# Tuning a minibinder against a Paenibacillus N-acetyltransferase

The target is an N-acetyltransferase from Paenibacillus.

Target sequence: MIRKRIPAKDDRILVRLTEKELLPYTRMTVPEANVNLSEMKKRFKLGETFVVDEGSSAAGFVSVQVSDDSLFVDMLAVDSRFQGRGLGTSLMEHAERYGRKLKCRASRLYVDSVNEKAISFYLSKGYTIKSYVPQLRIHLMEKGL

Starting binder: SEEVRELKKEFVSLGSIYFGMSKEEAEEHWDKVAEKYPDDPNLREKAMNYLIDWKIREIKAYN

Here is the predicted structure of the unmutated complex.
Amino acid sequence: MIRKRIPAKDDRILVRLTEKELLPYTRMTVPEANVNLSEMKKRFKLGETFVVDEGSSAAGFVSVQVSDDSLFVDMLAVDSRFQGRGLGTSLMEHAERYGRKLKCRASRLYVDSVNEKAISFYLSKGYTIKSYVPQLRIHLMEKGL
Amino acid sequence: SEEVRELKKEFVSLGSIYFGMSKEEAEEHWDKVAEKYPDDPNLREKAMNYLIDWKIREIKAYN
């Protein structure tokens, strides 16, 4: 079941998911990178965040921002204990429906070039690699909505 | 120029989406980069290095 983020309930869990599932890739470019509650709350306020539950707590989330006619997928993380169950697909489909409601023409995201599993996942969802940022070792990927 | 306008869009997108700035903050930082390096043929590299350096300083100042 996918729902909107509830800050008081979710935010510490979402910080932990970011720390476990996303931060190791960022540290390849920025070794001192860290994540904390205050910074993540500011980041969540820039857009909308959707959460999927397993039992009583968040098992994954997708955070998006809308700029001009583009949906930007800021973060997608699924707890490793619950990967392989289609939760990432469900979160992305929800985010894309949100973007279509807001008349977005495209969905865009950045992904670390060494994150082969995430790249394969996004390719399987219809994204294509649009460009590469060598200084950050990231790809820009895009899908028409 | 068109190339510079496209680079600004990429810089603001990276600053806001990848680095977690507000859009207003990212635009302010772009203005600083563009002012510091007018007509620089390596503006793209300098802009991207600016974002990396900004994130390192933010981490150190916060900790």
């Amino acid at each position: 079941m996918i729902r909107k983020r509830i800050p008081a309930k979710d935010d510490r869990i979402l910080v932990r998911l970011t720390e476990k599932e996303l931060l190791p890739y960022t540290r390849m470019t920025v070794p001192e990178a860290n994540v904390n509650l205050s910074e993540m709350k500011k980041r969540f306020k820039l857009g909308e965040t959707f959460v999927v539950d397993e039992g009583s707590s968040a098992a994954g989330f997708v955070s998006v921002q809308v700029s001009d006619d583009s949906l930007f997928v800021d973060m997608l993380a699924v707890d490793s204990r619950f990967q392989g169950r289609g939760l990432g697909t469900s979160l992305m489909e929800h985010a894309e429906r949100y973007g279509r409601k807001l008349k977005c023409r495209a969905s865009r995201l950045y992904v670390d070039s060494v994150n082969e599993k995430a790249i394969s996942f996004y390719l399987s969802k219809g994204y294509t690699i649009k460009s590469y940022v060598p200084q950050l070792r990231i790809h820009l990927m895009e899908k028409g909505l | 120029s068109e190339e510079v306008r496209e680079l600004k869009k990429e810089f603001v997108s990276l600053g806001s989406i990848y680095f977690g700035m507000s859009k207003e903050e990212a635009e302010e930082h772009w203005d600083k980069v563009a002012e510091k390096y007018p007509d620089d043929p390596n503006l793209r590299e300098k802009a991207m290095n600016y974002l990396i350096d900004w994130k390192i300083r933010e981490i150190k100042a916060y900790n």

All structures and changes in binding described here come from computation, not from measurement.

## The binder's first helix and adjoining loop

The first variant, p.Ser16Ile/p.Phe19Leu, is predicted to bind about as well as its parent, the starting design. It puts a branched hydrocarbon in place of a small polar side chain in helix 1 and removes an aromatic ring from the following loop. Neither design settles into a reliable position on the target, so there are no contacts to compare.

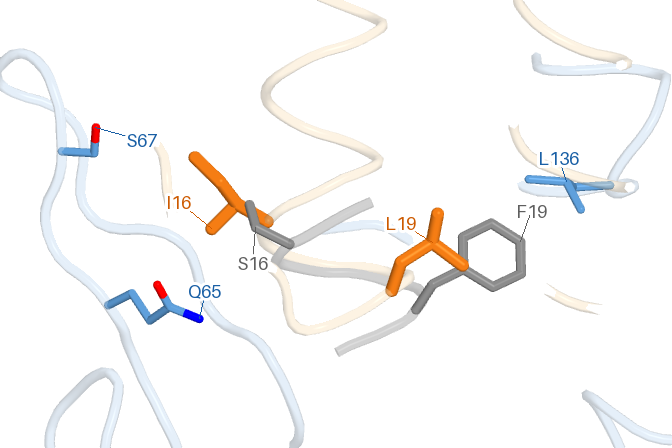
Binder substitutions p.Ser16Ile/p.Phe19Leu, with old side chains in gray, new ones in orange, and target Gln65, Ser67 and Leu136 in blue. Only one of the repeated predictions is pictured each time, with dashes for its possible hydrogen bonds; a bond that most other predictions lack is treated as absent in the text.

With p.Met21Trp/p.Ile52Gln, the predicted effect is neutral. The binder's loop gains a bulky indole and a hydrophobic position in helix 3 turns polar, but the docking remains uncertain and the parent stays.

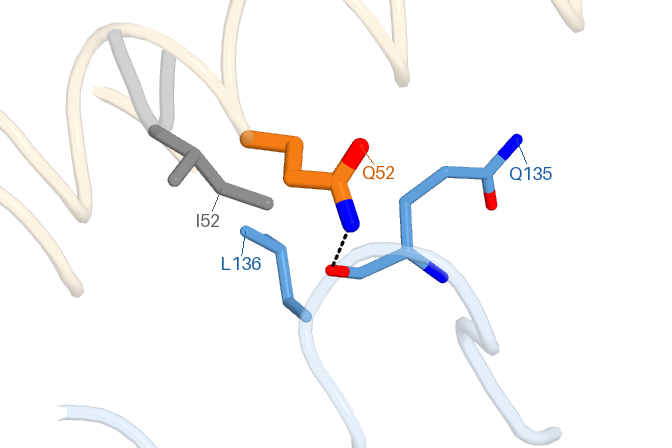
The binder's p.Ile52Gln site, with target Gln135 and Leu136.

The pair p.Ser16Thr/p.Met48His also leaves predicted binding about level. This variant does have a defined pose: binder Thr16 grazes target Gln65, while His48 in helix 3 rests against target Val133 and Gln135 and hydrogen-bonds to the latter. Plausible contacts alone do not make a better design, and neither substitution is kept.

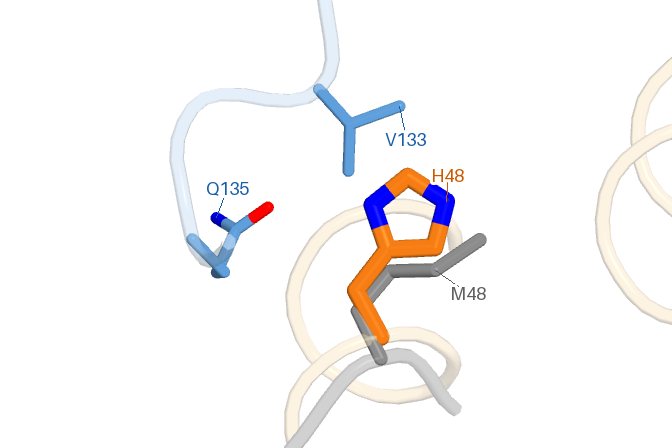
Binder p.Met48His beside target Val133 and Gln135.

Variant p.Leu14Ser/p.Tyr18Trp underperforms in silico. Within helix 1, it removes hydrophobic surface at one position and enlarges the aromatic ring a turn away. Either could be costly, but without a dependable model of either complex the cause stays open.

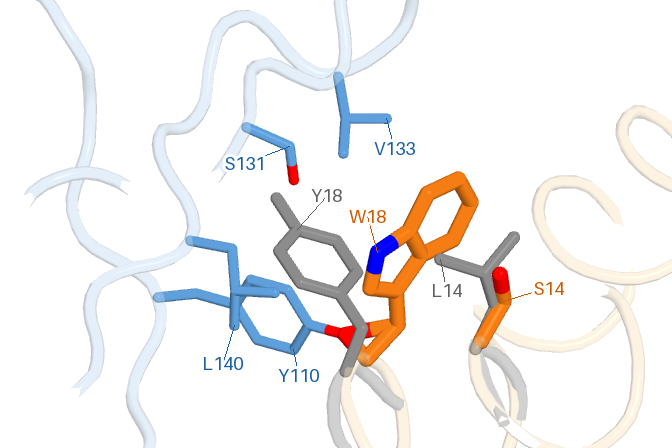
Binder p.Leu14Ser/p.Tyr18Trp, the parent laid onto the variant's pose, with target Tyr110, Ser131, Val133 and Leu140.

On its own, p.Ser16Thr makes no appreciable difference to predicted binding. Threonine keeps the hydroxyl and adds a methyl group to helix 1. The placement is uncertain this time, which suggests that the defined pose of the earlier pair depended on binder His48.

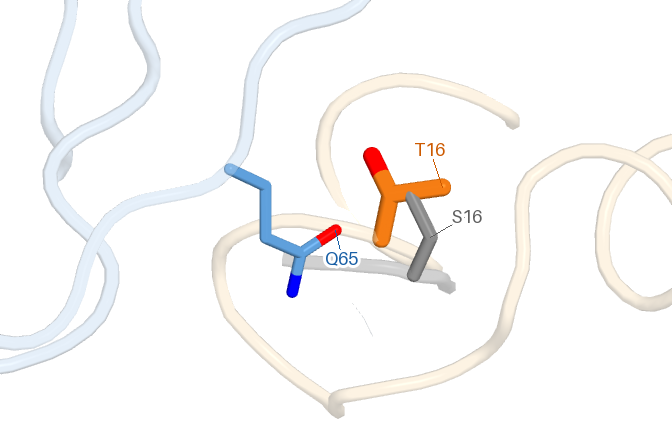
Binder p.Ser16Thr with target Gln65.

Next, p.Ile17Phe/p.Tyr18Leu ties with the parent in silico. Helix 1 can now be located, with binder Phe17 lying against target Gln65, Phe72 and Tyr110, all on strands. Binder Leu18 also meets target Tyr110 and makes a backbone hydrogen bond to target Arg43. Aromatic and aliphatic groups suit this partly aromatic surface, yet bring no net gain here.

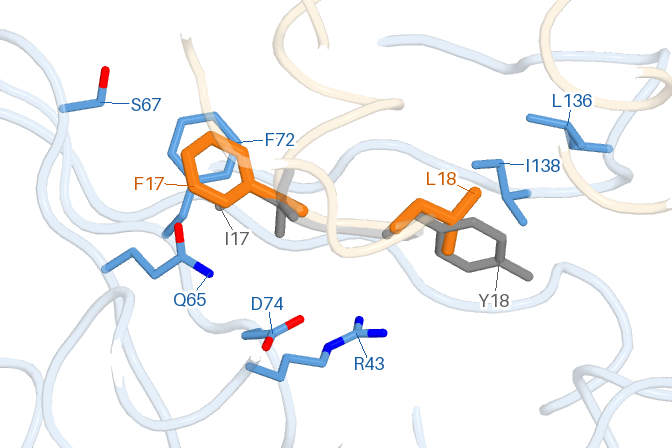
Binder p.Ile17Phe/p.Tyr18Leu among target residues including Arg43, Gln65, Phe72 and Ile138.

Shortening the first of those side chains, p.Ile17Val, is likewise neutral in the prediction. Binder Val17 sits against target Phe72, Asp74 and Tyr110, with a backbone hydrogen bond to target Arg43. The site appears to accept side chains of quite different sizes, and the starting design remains the parent.

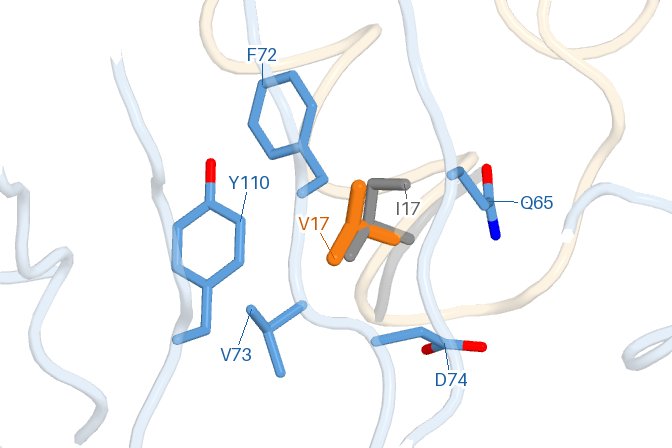
Binder p.Ile17Val with target Gln65, Phe72, Val73, Asp74 and Tyr110.

## Around target Tyr110 and Leu136

The variant p.Leu14Ile/p.Ala61Gly is predicted to bind better and becomes the parent. Where the starting design could not be placed reliably, binder Ile14 now nestles against target Tyr110, Val133 and Leu136, a largely hydrophobic patch suited to a branched hydrocarbon. Gly61, near the end of binder helix 3, makes no lasting contact. That makes Ile14 the more obvious candidate, but no variant separates the two substitutions.

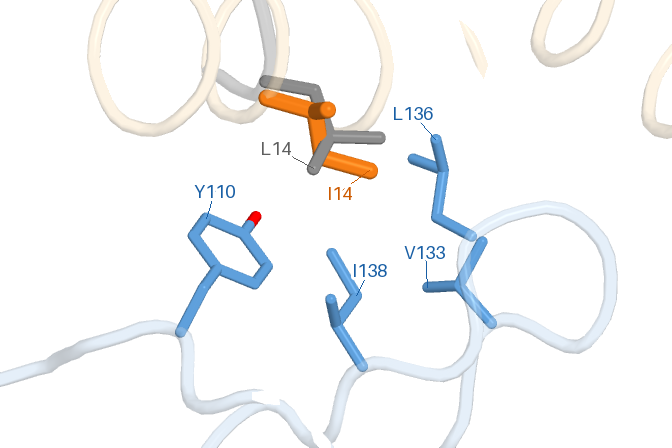
Binder p.Leu14Ile with target Tyr110, Val133, Leu136 and Ile138.

For p.Phe19Asp/p.Met48Val, the predicted effect is strongly negative. In the parent, Phe19 of the binder's loop leans on target Leu136, and Met48 reaches from helix 3 to target Val133 and Gln135. The variant loses its defined pose altogether. A carboxylate is a poor partner for leucine, and valine lacks methionine's reach and is less at home in a helix, so either or both may be responsible.

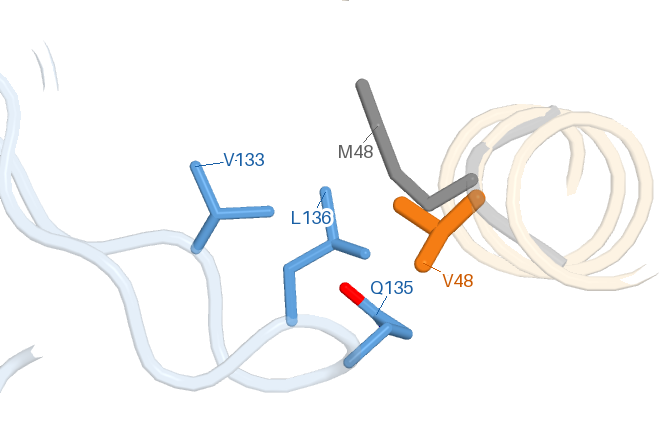
Binder p.Met48Val, laid onto the parent's pose, with target Val133, Gln135 and Leu136.

The modelled interface improves with p.Ile17Gly/p.Ile52Arg, and both substitutions are carried forward. Binder Ile17 had pressed against target Gln65, Phe72 and Tyr110 and made a backbone hydrogen bond to Arg43, whereas Gly17 only skims target Arg43, Asp74 and Tyr110. In helix 3, Arg52 keeps isoleucine's contact with target Leu136 but not with Gln135.

Nearby, binder Tyr18 gains packing against target Asp112, while binder Ile14 loses its hold on target Val133 and Leu136. Removing a side chain may let helix 1 settle differently, but these mostly reduced contacts do not readily explain the gain, and neither substitution can take sole credit.

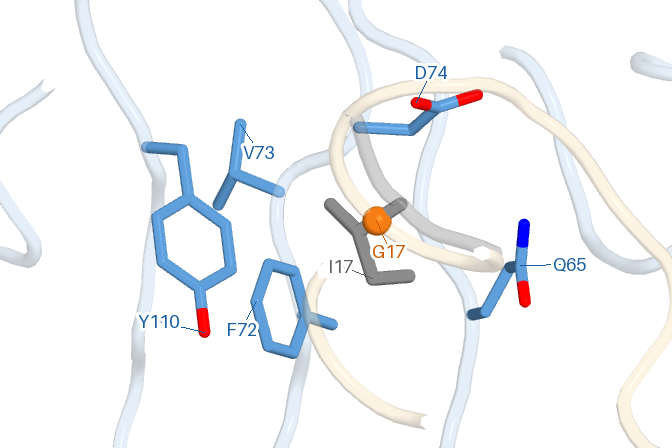
Binder p.Ile17Gly with target Gln65, Phe72, Val73, Asp74 and Tyr110.

The single substitution p.Tyr18Asn is predicted to diminish binding sharply. In helix 1 of the parent, Tyr18 lies against target Tyr110, Asp112 and Ile138 and hydrogen-bonds to Asp112. Asparagine preserves the Tyr110 contact and the backbone hydrogen bond to target Arg43, but loses the rest. The binder shifts, bringing its Ile14 onto target Leu136 and giving its Ser16 a backbone hydrogen bond to target Gln65, without making up the loss. Tyrosine probably suits this site because it combines a broad ring with a polar tip that reaches much farther than asparagine's amide.

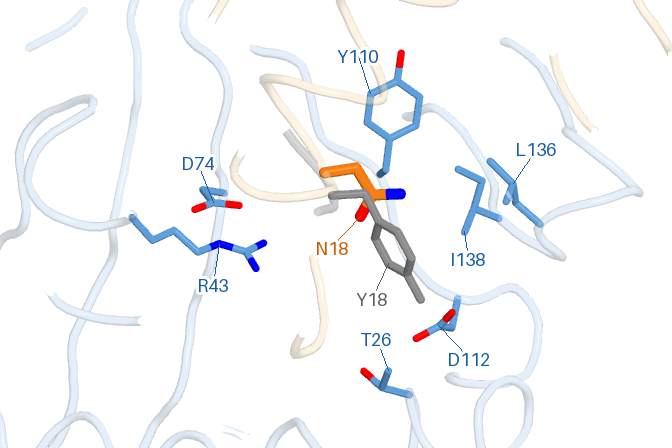
Binder p.Tyr18Asn among target residues including Arg43, Tyr110, Asp112 and Ile138.

In the binder's loop, p.Phe19Leu is predicted to boost binding greatly, and this variant takes over as parent. Phe19 had rested on target Leu136, while Leu19 merely brushes target Arg43, and the pose shifts. Binder Ser16 gains a backbone hydrogen bond to target Gln65, binder Arg52 moves from target Leu136 to Gln135, and binder Lys55 settles against Leu136. Packing is lost between binder Tyr18 and target Asp112, and between binder Ile59 and target Glu32.

The smaller side chain seems to help by letting the whole binder reseat. The same substitution brought no gain alongside p.Ser16Ile in the starting design, so its value probably depends on the surrounding sequence.

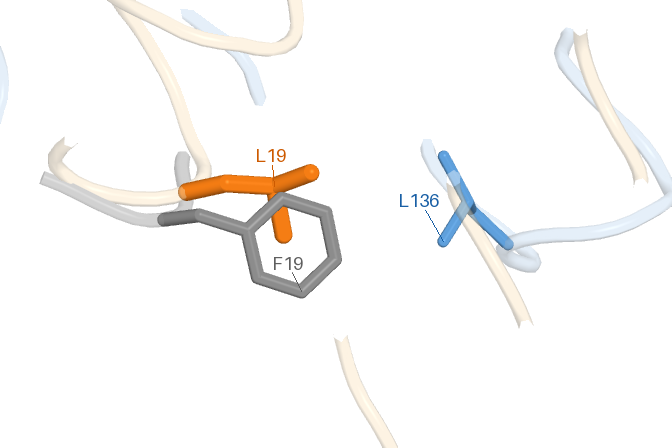
Binder p.Phe19Leu with target Leu136.

## Around target Gln135 and Leu46

Predicted binding holds steady with p.Glu45Asp. Glu45, in binder helix 3, makes only glancing contact with target Gln135, whereas the shorter aspartate hydrogen-bonds to it with the same charge. The new bond may do little more than replace one with water, and the substitution is not kept.

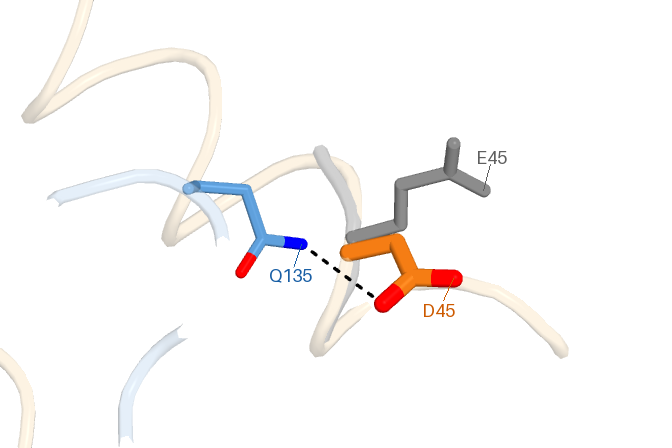
Binder p.Glu45Asp beside target Gln135.

With p.Ser22Phe/p.Glu45Ser, the modelled interface deteriorates severely. Both original binder residues are marginal contacts, Ser22 in the loop with target Leu46 and Glu45 with target Gln135, yet the variant can no longer be placed reliably. Such light contacts do not account for so large an effect. The bulky ring might disturb the turn into binder helix 2, or the lost negative charge might matter.

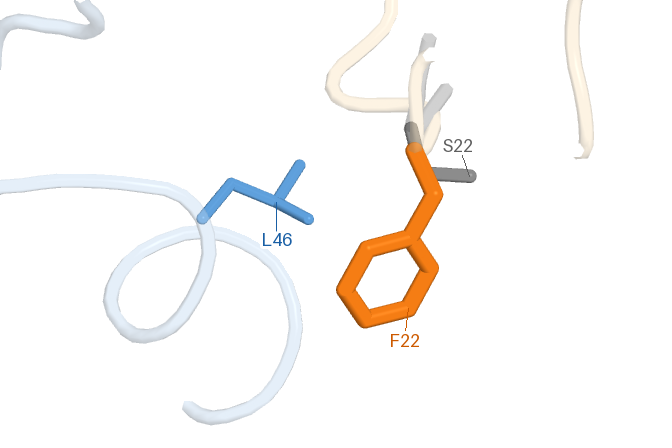
Binder p.Ser22Phe with target Leu46.

Variant p.Gly20Gln is predicted to bind far worse. Gly20, in the binder's loop, just reaches target Arg43 and Leu46, and with glutamine the docking becomes uncertain. Glycine fits tight spaces and adopts backbone angles that are unfavorable for other residues, so a side chain here may crowd the target or distort the loop.

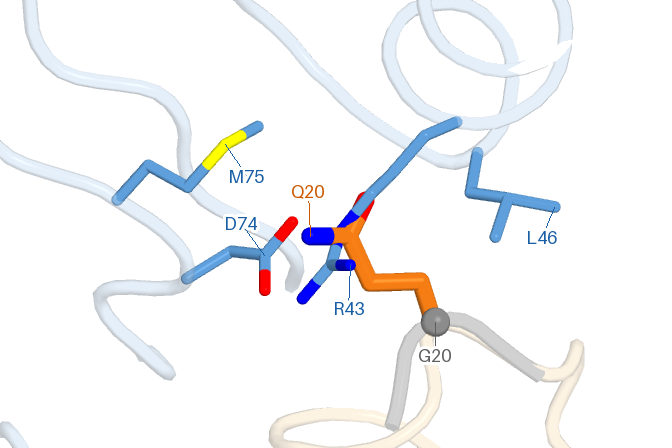
Binder p.Gly20Gln, laid onto the parent's pose, with target Arg43, Leu46, Asp74 and Met75.

## The binder's second and third helices

The helix 3 pair p.Leu43Phe/p.Ile59Gly performs on a par with the parent in silico. Binder position 43 has no persistent target contact with either side chain. Binder Ile59 fits against target Thr26, Val30 and Ala33, while glycine only grazes these and Asn34. Meanwhile, binder Tyr18 gains packing against target Asp112 and binder Tyr62 against target Leu23, which may offset the loss. Neither substitution is retained.

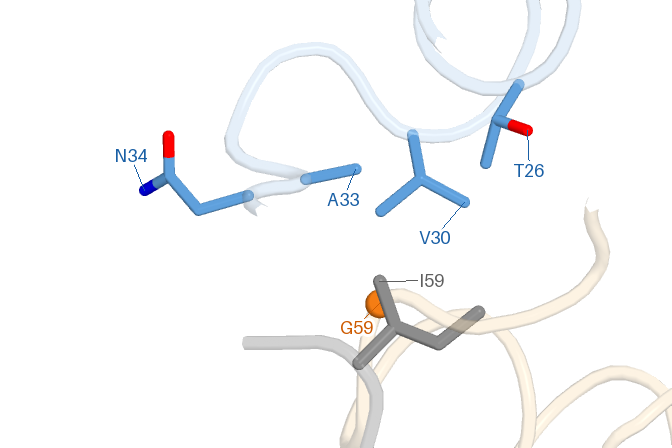
Binder p.Ile59Gly with target Thr26, Val30, Ala33 and Asn34.

In helix 2, p.Lys23Arg leaves predicted binding essentially unchanged. Both side chains form a salt bridge with target Asp68, and arginine adds a hydrogen bond to target Ser67. Either positive group apparently serves, and the parent keeps its lysine.

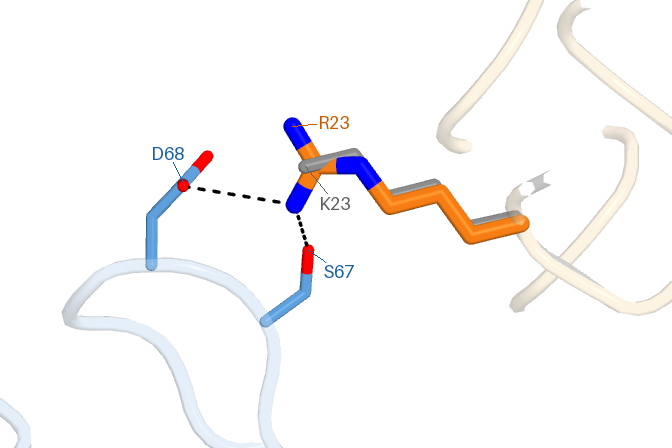
Binder p.Lys23Arg with target Ser67 and Asp68.

The predicted effect of p.Lys60Tyr is negative. Lys60, in binder helix 3, lightly touches target Val30 and Glu32, and tyrosine lies more firmly against Glu32. That added contact comes at the price of a positive charge near a carboxylate, which may explain why lysine fares better.

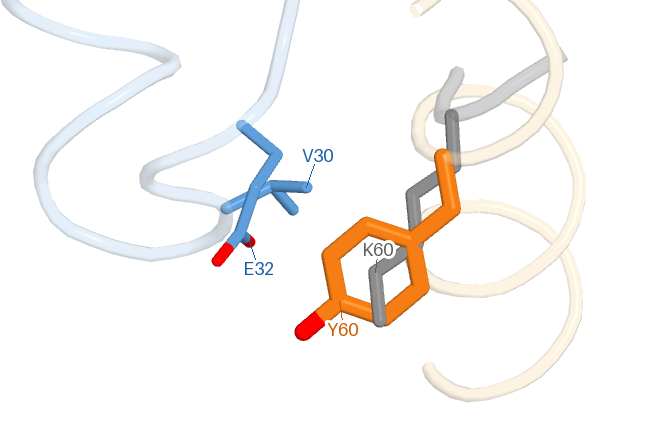
Binder p.Lys60Tyr with target Val30 and Glu32.

## What the target wants from a binder

The best design overall carries p.Leu14Ile/p.Ile17Gly/p.Phe19Leu/p.Ile52Arg/p.Ala61Gly. It is predicted to bind far better than the starting design, and its interface is modelled with confidence.

Final binder: SEEVRELKKEFVSIGSGYLGMSKEEAEEHWDKVAEKYPDDPNLREKAMNYLRDWKIREIKGYN

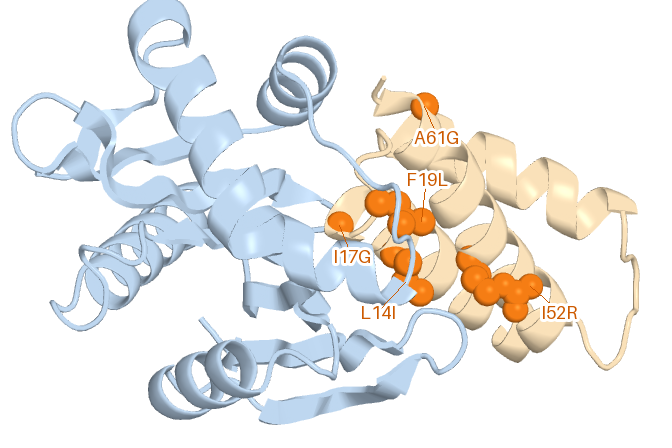
The final complex, with the target in pale blue, the binder in pale orange and side chains that differ from the start as orange spheres.

The predictions favor a binder whose first helix lies against the target's strands. Binder position 18 is best served by a ring with a polar tip: tyrosine contacts target Tyr110 and Ile138, hydrogen-bonds to Asp112 and makes a backbone hydrogen bond to Arg43. A branched hydrophobic residue, binder Ile14, covers target Tyr110 and Val133. Binder Ser13 hydrogen-bonds to target Tyr110, and binder Ser16 makes a backbone hydrogen bond to target Gln65. In this setting, the binder's loop does better with leucine than phenylalanine at 19 and with glycine at 20, while position 17 needs no side chain.

Along helix 3, the favored design offers long or hydrophobic side chains. Met48 meets target Val133 and Gln135, and Arg52 meets target Gln135. Lys55 hydrogen-bonds to target Thr29 and lies against Val30 and Leu136. Binder Tyr62 rests on target Val35, and binder Ile59, which appears more replaceable, on target Thr26, Val30 and Ala33. Positive charges at binder positions 23 and 60 suit target Asp68 and Glu32, respectively.

On the binder, the predictions argue against a short polar residue at 18, glutamine at 20 and tyrosine at 60. They also disfavor p.Leu14Ser/p.Tyr18Trp, p.Phe19Asp/p.Met48Val and p.Ser22Phe/p.Glu45Ser, each judged only as a pair. An extra hydrogen bond from position 23 or 45 offers no evident gain in predicted binding.